# Design review: a minibinder for a Rathayibacter DUF4913 protein

The target is a DUF4913 domain-containing protein from an unclassified Rathayibacter.

Target sequence: MSDEDLFDVDMDPVRLHPVEVEDMDEEEAPGTYFGSADEWVRKFLRPSYRRRVTAKGQAAGDRWAAEWWTSVEALTRIEALWRMWEETHTSAGSLSAYWINHLDSHMRVLLSPSGPFATSRDENRPGDLLPYTAPPTGMFPPDTQD

Starting binder: SALEAYRRLVEAAKERIERASDEEVLAVYSEAFMELLRALLGAQRSGSPDAEEIERLFVALYNRFKDRLFRVFERQNR

Predicted starting complex, target first:
Amino acid sequence: MSDEDLFDVDMDPVRLHPVEVEDMDEEEAPGTYFGSADEWVRKFLRPSYRRRVTAKGQAAGDRWAAEWWTSVEALTRIEALWRMWEETHTSAGSLSAYWINHLDSHMRVLLSPSGPFATSRDENRPGDLLPYTAPPTGMFPPDTQD
Amino acid sequence: SALEAYRRLVEAAKERIERASDEEVLAVYSEAFMELLRALLGAQRSGSPDAEEIERLFVALYNRFKDRLFRVFERQNR
């Protein structure tokens, strides 16, 4: 679990699951605003987190790859960012803490010239969205928000 | 064939990842993932008739292990 469970690693109320008191329809409402980390990247991260990125061999600057899903580190950090976003977007007043404690922290690592995208040849212009290329079909669940 | 060679790589990777301890699994998976990804991208760039099935095999391996990888990642980054 994330940092929210630091008081007790098992403070998650999931251990209080009733015996499926209602006749649970399996996997019904997923309860998430986005269907996957990839949908979250396209519809939240890219519009909200714009950074100029430079290609390998250019002046010092942030690095990013349009094929972000080719990095296991990025897959796991982006998944964590998406899951935490899902938890915080339903709570008033949590957004600033999310940006400072989670979004900025992970993105600083991912954009680092020595990070997972150090060898990327992708680049953009100031104010542009981070470069993006769709992952292989089936790698992420279908979008929820259209 | 290129497709049969890819299937063998996937099965070998799956066995290695399944045997890996939680302490090892991120590294083991990352190595296998990169090898299989490079082969997929190579097949796509060459226009191989097998590229679509190779892609499906790659995606299936990712989906098989993604939840374990995330749980291990979270524990190690507490």

Nothing here is measured; all structures and outcomes are computed predictions.

## Trial 1: Glu74→Arg

Predicted binding deteriorates sharply after Glu74→Arg, in the binder's third helix, so the starting sequence remains the working design. Glu74 has no consistent contact with the target, yet the variant cannot be placed with confidence. The contacts do not explain why this charge reversal costs so much.

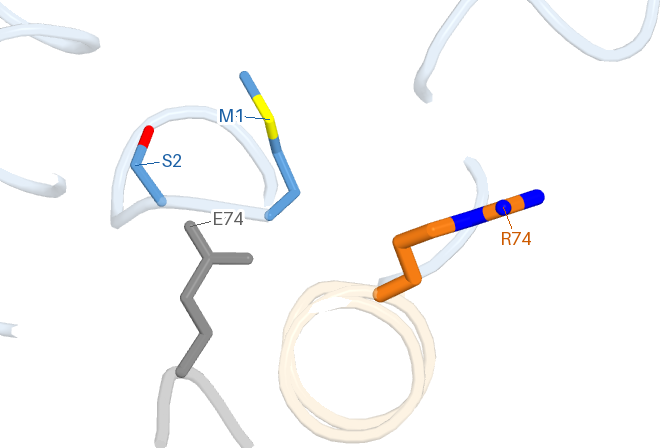
Glu74→Arg overlaid on the earlier pose near target Met1 and Ser2, with the old side chain gray, the new one orange and target residues blue. Throughout, dashed lines are the polar contacts of just the one model drawn; the text follows the consensus of the predictions, so the two can differ.

## Trial 2: Glu55→Ala

For the Glu55→Ala variant, predicted affinity falls relative to the working design, and the edit is dropped. Glu55, in helix 3, rests against target Pro136, whereas alanine makes no lasting contact. A methyl group is probably too short to reach the proline ring.

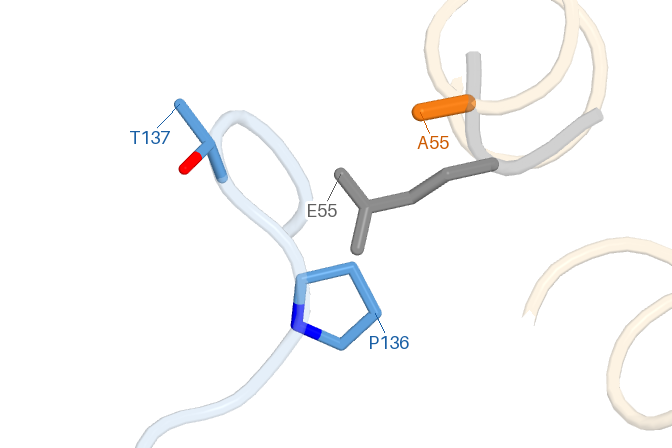
Glu55→Ala beside target Pro136 and Thr137.

## Trial 3: Tyr29→Met, Glu55→Gln and Tyr62→Met

When Tyr29→Met, Glu55→Gln and Tyr62→Met enter the working design together, modelled binding declines steeply, and none is kept. Beforehand, Tyr29 in helix 2 touches target Val72, while in helix 3 Glu55 meets target Pro136 and Tyr62 lies against target Leu75 and Met139. The variant has no reliable binding geometry. Trading aromatic rings for flexible chains may loosen this hydrophobic packing, but no single edit can be blamed.

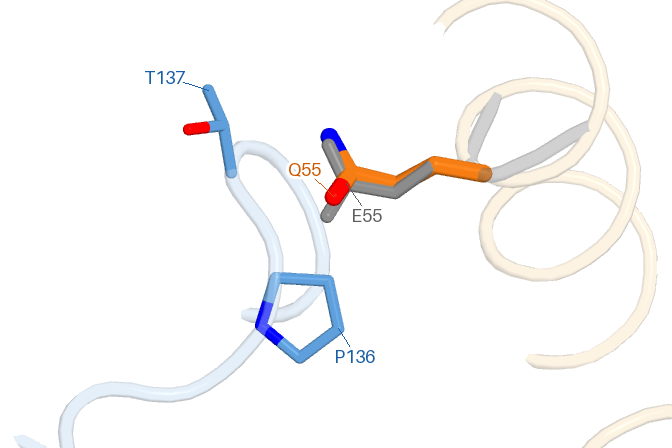
Glu55→Gln overlaid on the earlier pose, with target Pro136 and Thr137.

## Trial 4: Tyr29→Phe, Phe33→Glu and Leu37→Lys

Computed binding is far weaker after Tyr29→Phe, Phe33→Glu and Leu37→Lys, all in helix 2, and the working design stands. In that design, Tyr29 contacts target Val72, Leu37 contacts target Thr70, and Phe33 nestles among target Thr70, Val72, Leu75 and Met139. No dependable complex emerges for the variant. Placing charges against this largely nonpolar patch is a plausible cause, although the trial does not separate the edits.

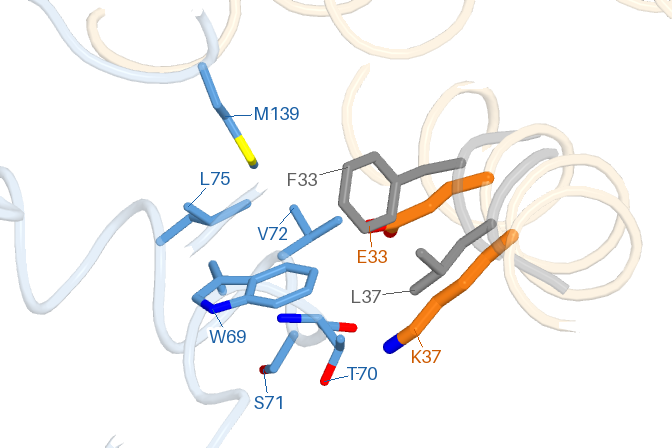
Phe33→Glu and Leu37→Lys overlaid on the earlier pose, near target Trp69, Thr70, Val72, Leu75 and Met139.

## Trial 5: Phe70→Asp and Glu74→Gly

For the variant with Phe70→Asp and Glu74→Gly, expected affinity falls a long way, and both helix 3 edits are discarded. Phe70 lies across target Glu79, Ala80 and Arg83, while Glu74 has no regular partner; the variant's placement is uncertain. Aspartate would remove the ring and bring a negative charge near target Glu79, and glycine tends to destabilize helices. Either could contribute.

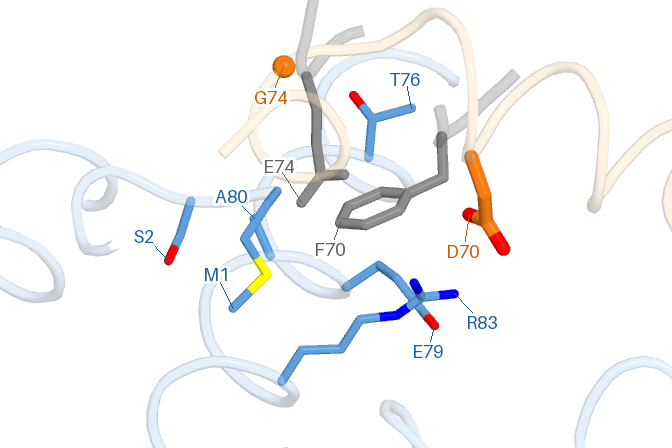
Phe70→Asp and Glu74→Gly overlaid on the earlier pose, with target residues including Thr76, Glu79, Ala80 and Arg83.

## Trial 6: Leu37→Tyr and Val59→Asn

When Leu37→Tyr and Val59→Asn are introduced, predicted binding declines, so neither is retained. Tyr37 keeps leucine's contact with target Thr70, reaches target Trp69 and hydrogen-bonds to target Glu67. In helix 3, Asn59 keeps valine's contacts with target Gly138 and Met139 and adds a hydrogen bond to the backbone of target Thr137. Binder Glu55 also bonds to that backbone, and binder Phe58 now meets target Pro136.

However, binder Phe33 loses its contacts with target Val72 and Leu75. The new hydrogen bonds, which must compete with water, may not repay that lost hydrophobic packing.

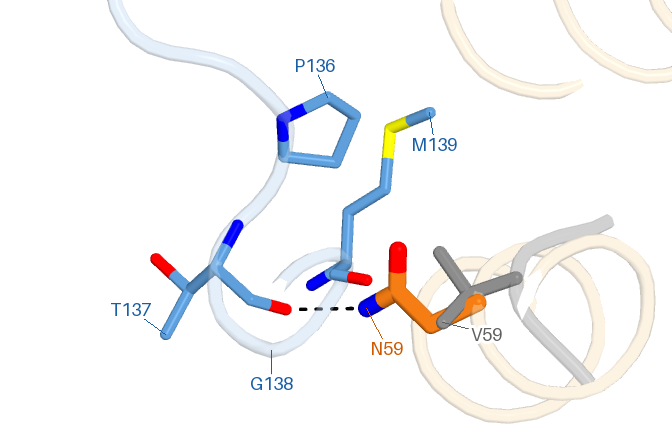
Val59→Asn beside target Pro136, Thr137, Gly138 and Met139.

## Trial 7: Glu24→Asp, Phe58→Trp and Asn63→Leu

Modelled binding improves after Glu24→Asp, Phe58→Trp and Asn63→Leu, and all three pass into the working design. In helix 3, Phe58 has no stable contact, but the larger tryptophan reaches target Trp69, Pro136 and Met139. Leu63 gives up asparagine's hydrogen bond to the backbone of target Gly138 and leans on target Pro141 instead. Position 24, in helix 2, stays out of the interface.

Elsewhere, binder Val59 loses touch with target Gly138, and binder Lys66 comes near the similarly charged target Arg83. Added nonpolar contact probably outweighs these costs, though the credit cannot be divided among the edits.

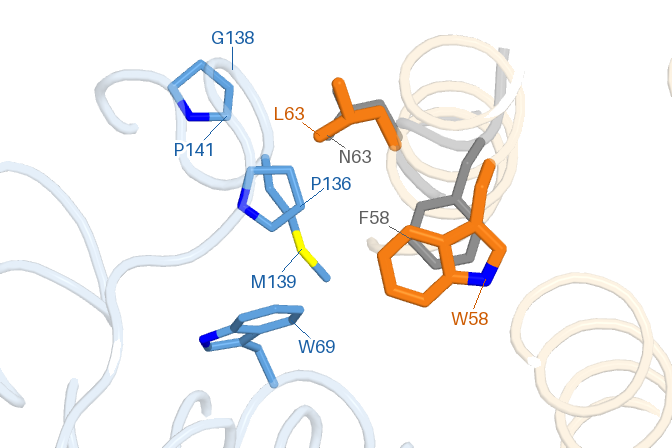
Asn63→Leu and Phe58→Trp with target Trp69, Pro136, Gly138, Met139 and Pro141.

## Trial 8: Tyr29→Phe

For the Tyr29→Phe variant, predicted affinity rises, and the edit is carried forward. Both rings sit against target Val72, so the contacts alone do not account for the gain. Removing the hydroxyl may suit this nonpolar neighbor. The result also suggests that the charged substitutions were the trouble in trial 4.

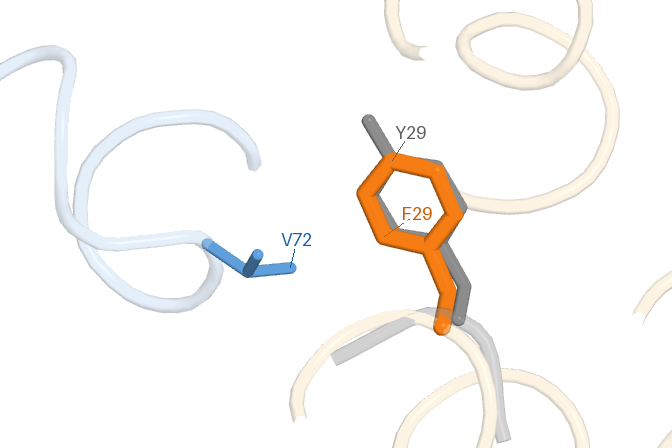
Tyr29→Phe beside target Val72.

## Trial 9: Lys66→Leu

When Lys66→Leu is introduced into helix 3, computed binding declines drastically, and lysine stays. Lys66 only grazes target Glu79, yet the leucine variant finds no convincing position on the target. So light a contact does not explain the size of the loss, although a positive charge near that glutamate may matter more than direct packing.

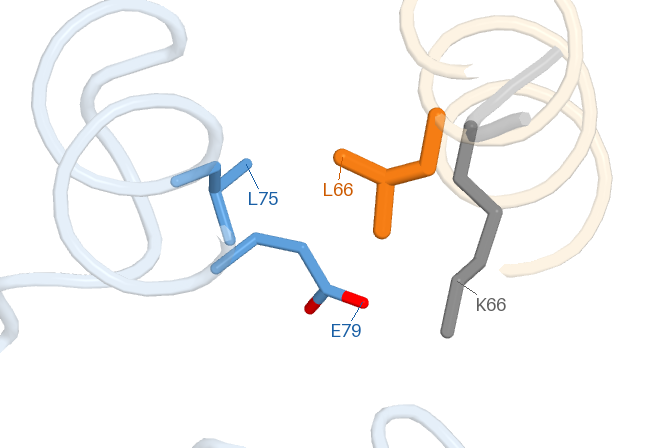
Lys66→Leu overlaid on the earlier pose, with target Leu75 and Glu79.

## Trial 10: Phe65→His

Predicted binding remains comparable after Phe65→His, and the working design keeps phenylalanine. Neither side chain at this helix 3 position engages the target consistently, which probably explains why the more polar ring is tolerated.

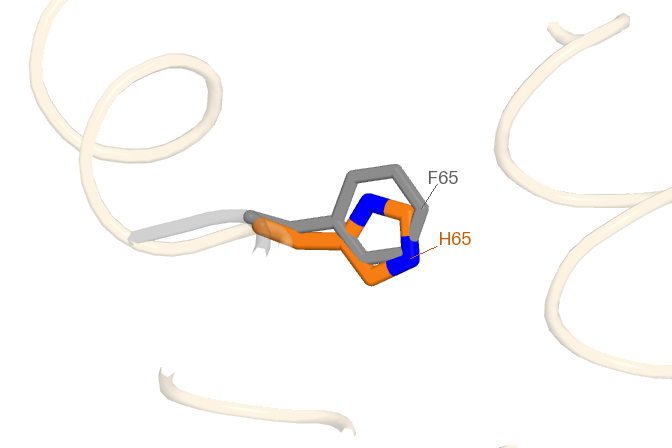
Phe65→His, with no target residue close enough to be drawn.

## Trial 11: Phe70→Tyr

For the Phe70→Tyr variant, modelled affinity stays about level, and the working design is unchanged. Tyrosine covers target Glu79, Ala80 and Arg83 just as phenylalanine does. The shared ring appears to do the work, with the hydroxyl adding little.

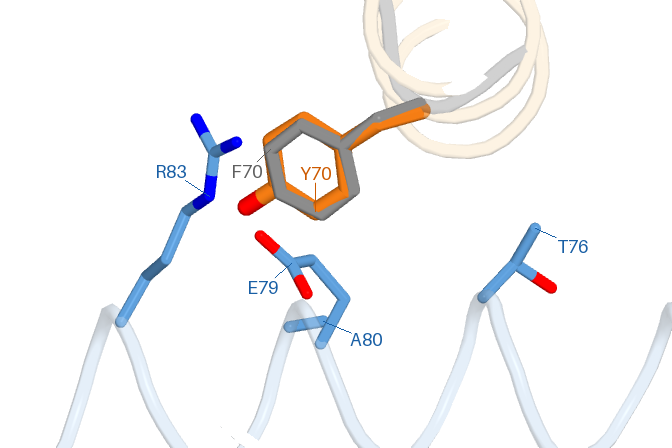
Phe70→Tyr with target Thr76, Glu79, Ala80 and Arg83.

## Trial 12: Glu55→Gln

When Glu55→Gln is introduced alone, expected binding holds steady, and glutamate is retained. Glutamine has a similar length and preserves the contact with target Pro136, suggesting that the negative charge is dispensable. The tyrosine replacements thus look the likelier cause of the loss in trial 3, though the surrounding sequence has since changed.

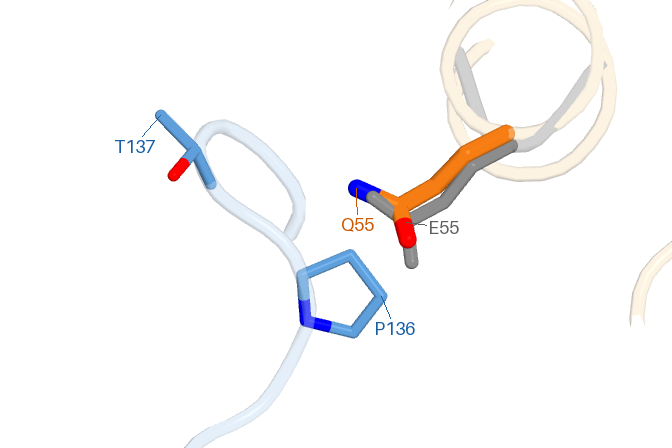
Glu55→Gln beside target Pro136 and Thr137.

## Trial 13: Leu41→Arg and Phe70→Tyr

Computed binding improves after Leu41→Arg and Phe70→Tyr, and both join the working design. Leu41, in helix 2, has no persistent target contact, whereas arginine forms a salt bridge with Glu67 in a target loop. Tyr70 keeps the ring's contacts with target Glu79, Ala80 and Arg83. Because Phe70→Tyr alone makes little difference in the same background, the gain most likely comes from Arg41.

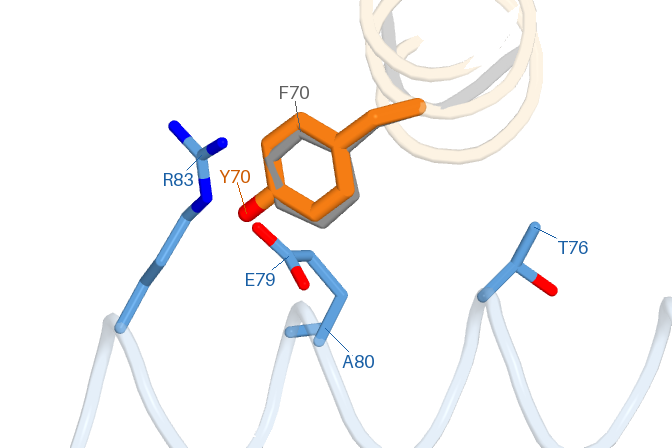
Phe70→Tyr, one of the paired edits, with target Thr76, Glu79, Ala80 and Arg83.

## Trial 14: Glu55→Ile

For the Glu55→Ile variant, predicted affinity is essentially unchanged, and the edit is not adopted. Isoleucine touches target Pro136, as glutamate and glutamine do and alanine does not. This position seems to need enough side chain to reach the proline, with polarity mattering little.

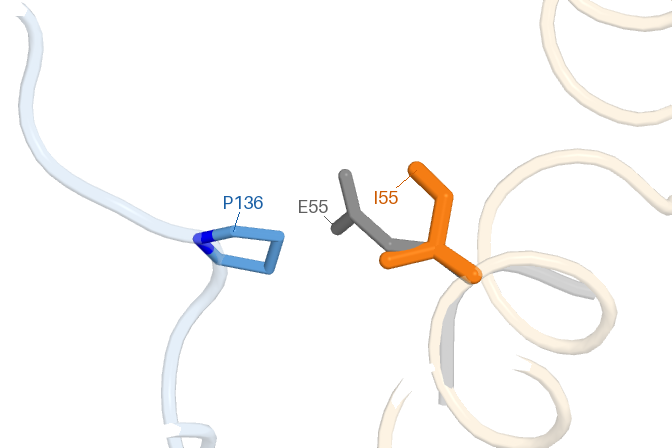
Glu55→Ile beside target Pro136.

## Trial 15: Glu55→Met, Val59→Phe and Tyr62→Asp

When Glu55→Met, Val59→Phe and Tyr62→Asp are introduced, modelled binding declines severely, and the set is rejected. In the working design, Glu55 meets target Pro136, Val59 meets target Pro136 and Met139, and Tyr62 meets target Leu75 and Met139. The variant yields no trustworthy arrangement.

Aspartate would put a charge against hydrophobic side chains, and phenylalanine may crowd the target loop. Both this trial and trial 3 remove Tyr62, which hints at its importance without isolating it.

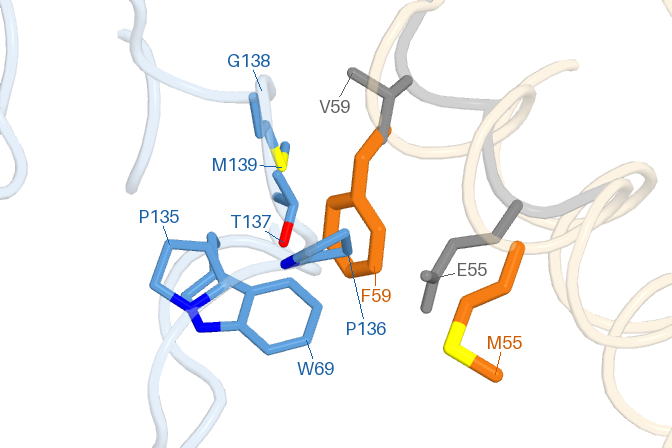
Val59→Phe and Glu55→Met overlaid on the earlier pose, with target Trp69 and Pro135 through Met139.

## Trial 16: Leu26→Ala and Arg41→Asp

Predicted binding deteriorates after Leu26→Ala and Arg41→Asp in helix 2, and neither is kept. Ala26 loses leucine's faint contact with target Thr76, and Asp41 loses the salt bridge to target Glu67. A short acidic side chain is a poor partner for glutamate, making position 41 the likelier cause, though Leu26→Ala may contribute.

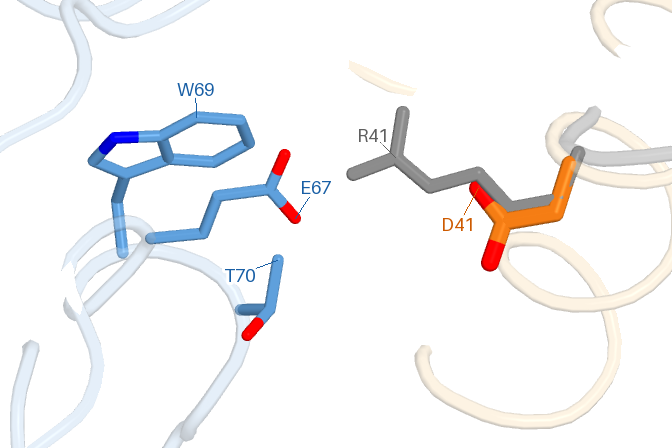
Arg41→Asp with target Glu67, Trp69 and Thr70.

## Trial 17: Phe33→Met and Arg41→Lys

For the variant with Phe33→Met and Arg41→Lys, computed affinity falls, leaving the working design as it is. Lys41 preserves the salt bridge to target Glu67, but where Phe33 presses against target Val72 and Leu75, methionine merely brushes Val72. As in trial 6, poorer packing at this patch may be responsible, although a cost from lysine cannot be excluded.

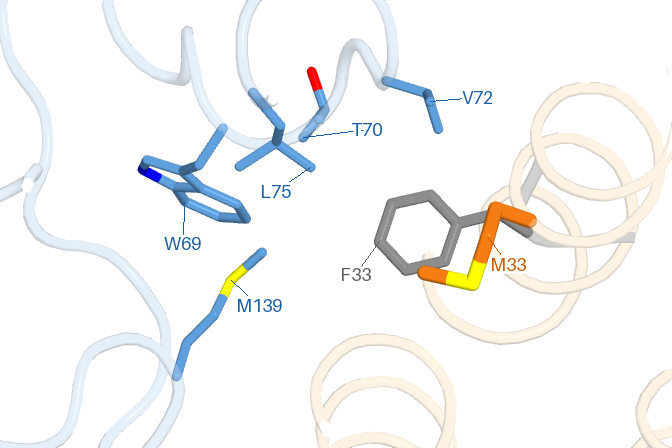
Phe33→Met with target Trp69, Thr70, Val72, Leu75 and Met139.

## Trial 18: Met34→Lys

When Met34→Lys is introduced into helix 2, predicted binding holds steady, and methionine stays. Met34 only skims target Thr70, and lysine makes no sustained contact. The position appears peripheral enough to accept a charge.

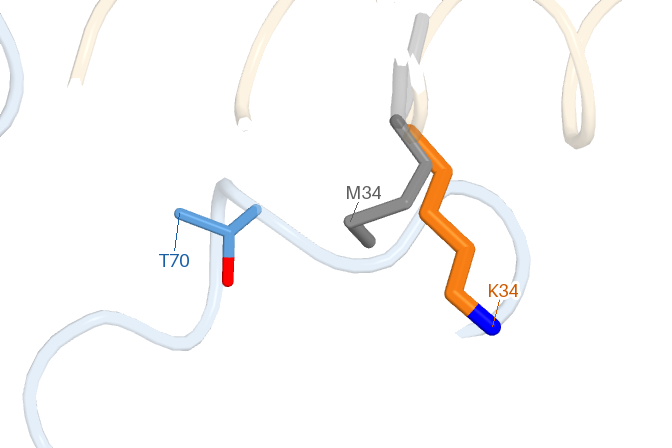
Met34→Lys beside target Thr70.

## The final design and what the target wants

The best design overall is the one from trial 13, which is predicted to bind far better than the start and has a confidently modelled interface. It carries Glu24→Asp, Tyr29→Phe, Leu41→Arg, Phe58→Trp, Asn63→Leu and Phe70→Tyr.

Final binder: SALEAYRRLVEAAKERIERASDEDVLAVFSEAFMELLRALRGAQRSGSPDAEEIERLWVALYLRFKDRLYRVFERQNR

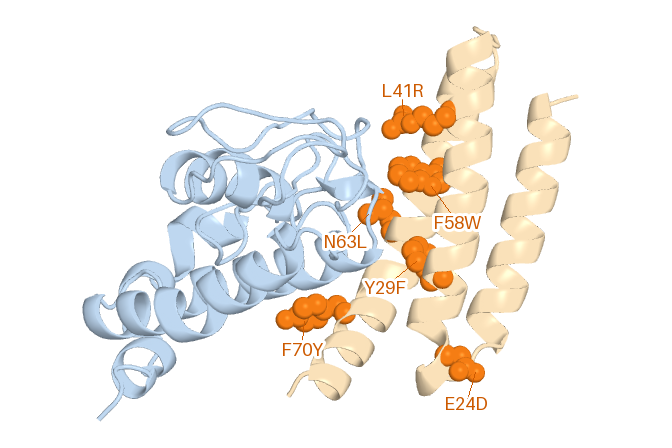
The whole final complex, with the target pale blue, the binder pale orange and side chains that differ from the start as orange spheres.

The predictions favor a broad hydrophobic face built from binder helices 2 and 3. On helix 2, they favor phenylalanine at 29 and 33, over the patch formed by target Val72 and Leu75. Binder Ser30 also touches target Val72, and binder Leu37 covers target Thr70.

On helix 3, the favored set is nonpolar or aromatic: Trp58 against target Trp69, Thr70 and Met139, Val59 against target Pro136 and Met139, Tyr62 against target Leu75 and Met139, and Leu63 against target Pro141. These positions change only in combined edits, so their individual preferences are less certain. Binder position 55 reaches target Pro136 with glutamate, glutamine or isoleucine. Either phenylalanine or tyrosine serves at binder position 70, across target Glu79, Ala80 and Arg83, while the unedited Phe73 meets target Thr76, Arg77 and His106.

Around this face, the predictions favor positive side chains opposite the target's glutamates: in the final model, binder Arg41 and Lys66 form salt bridges with target Glu67 and Glu79, respectively. They disfavor alanine at binder position 55, leucine at 66 and, for reasons the contacts leave open, arginine at 74. They also disfavor combinations that put acidic residues at binder positions 33, 41, 62 or 70, or that weaken the packing of Phe33, even when new hydrogen bonds come in exchange.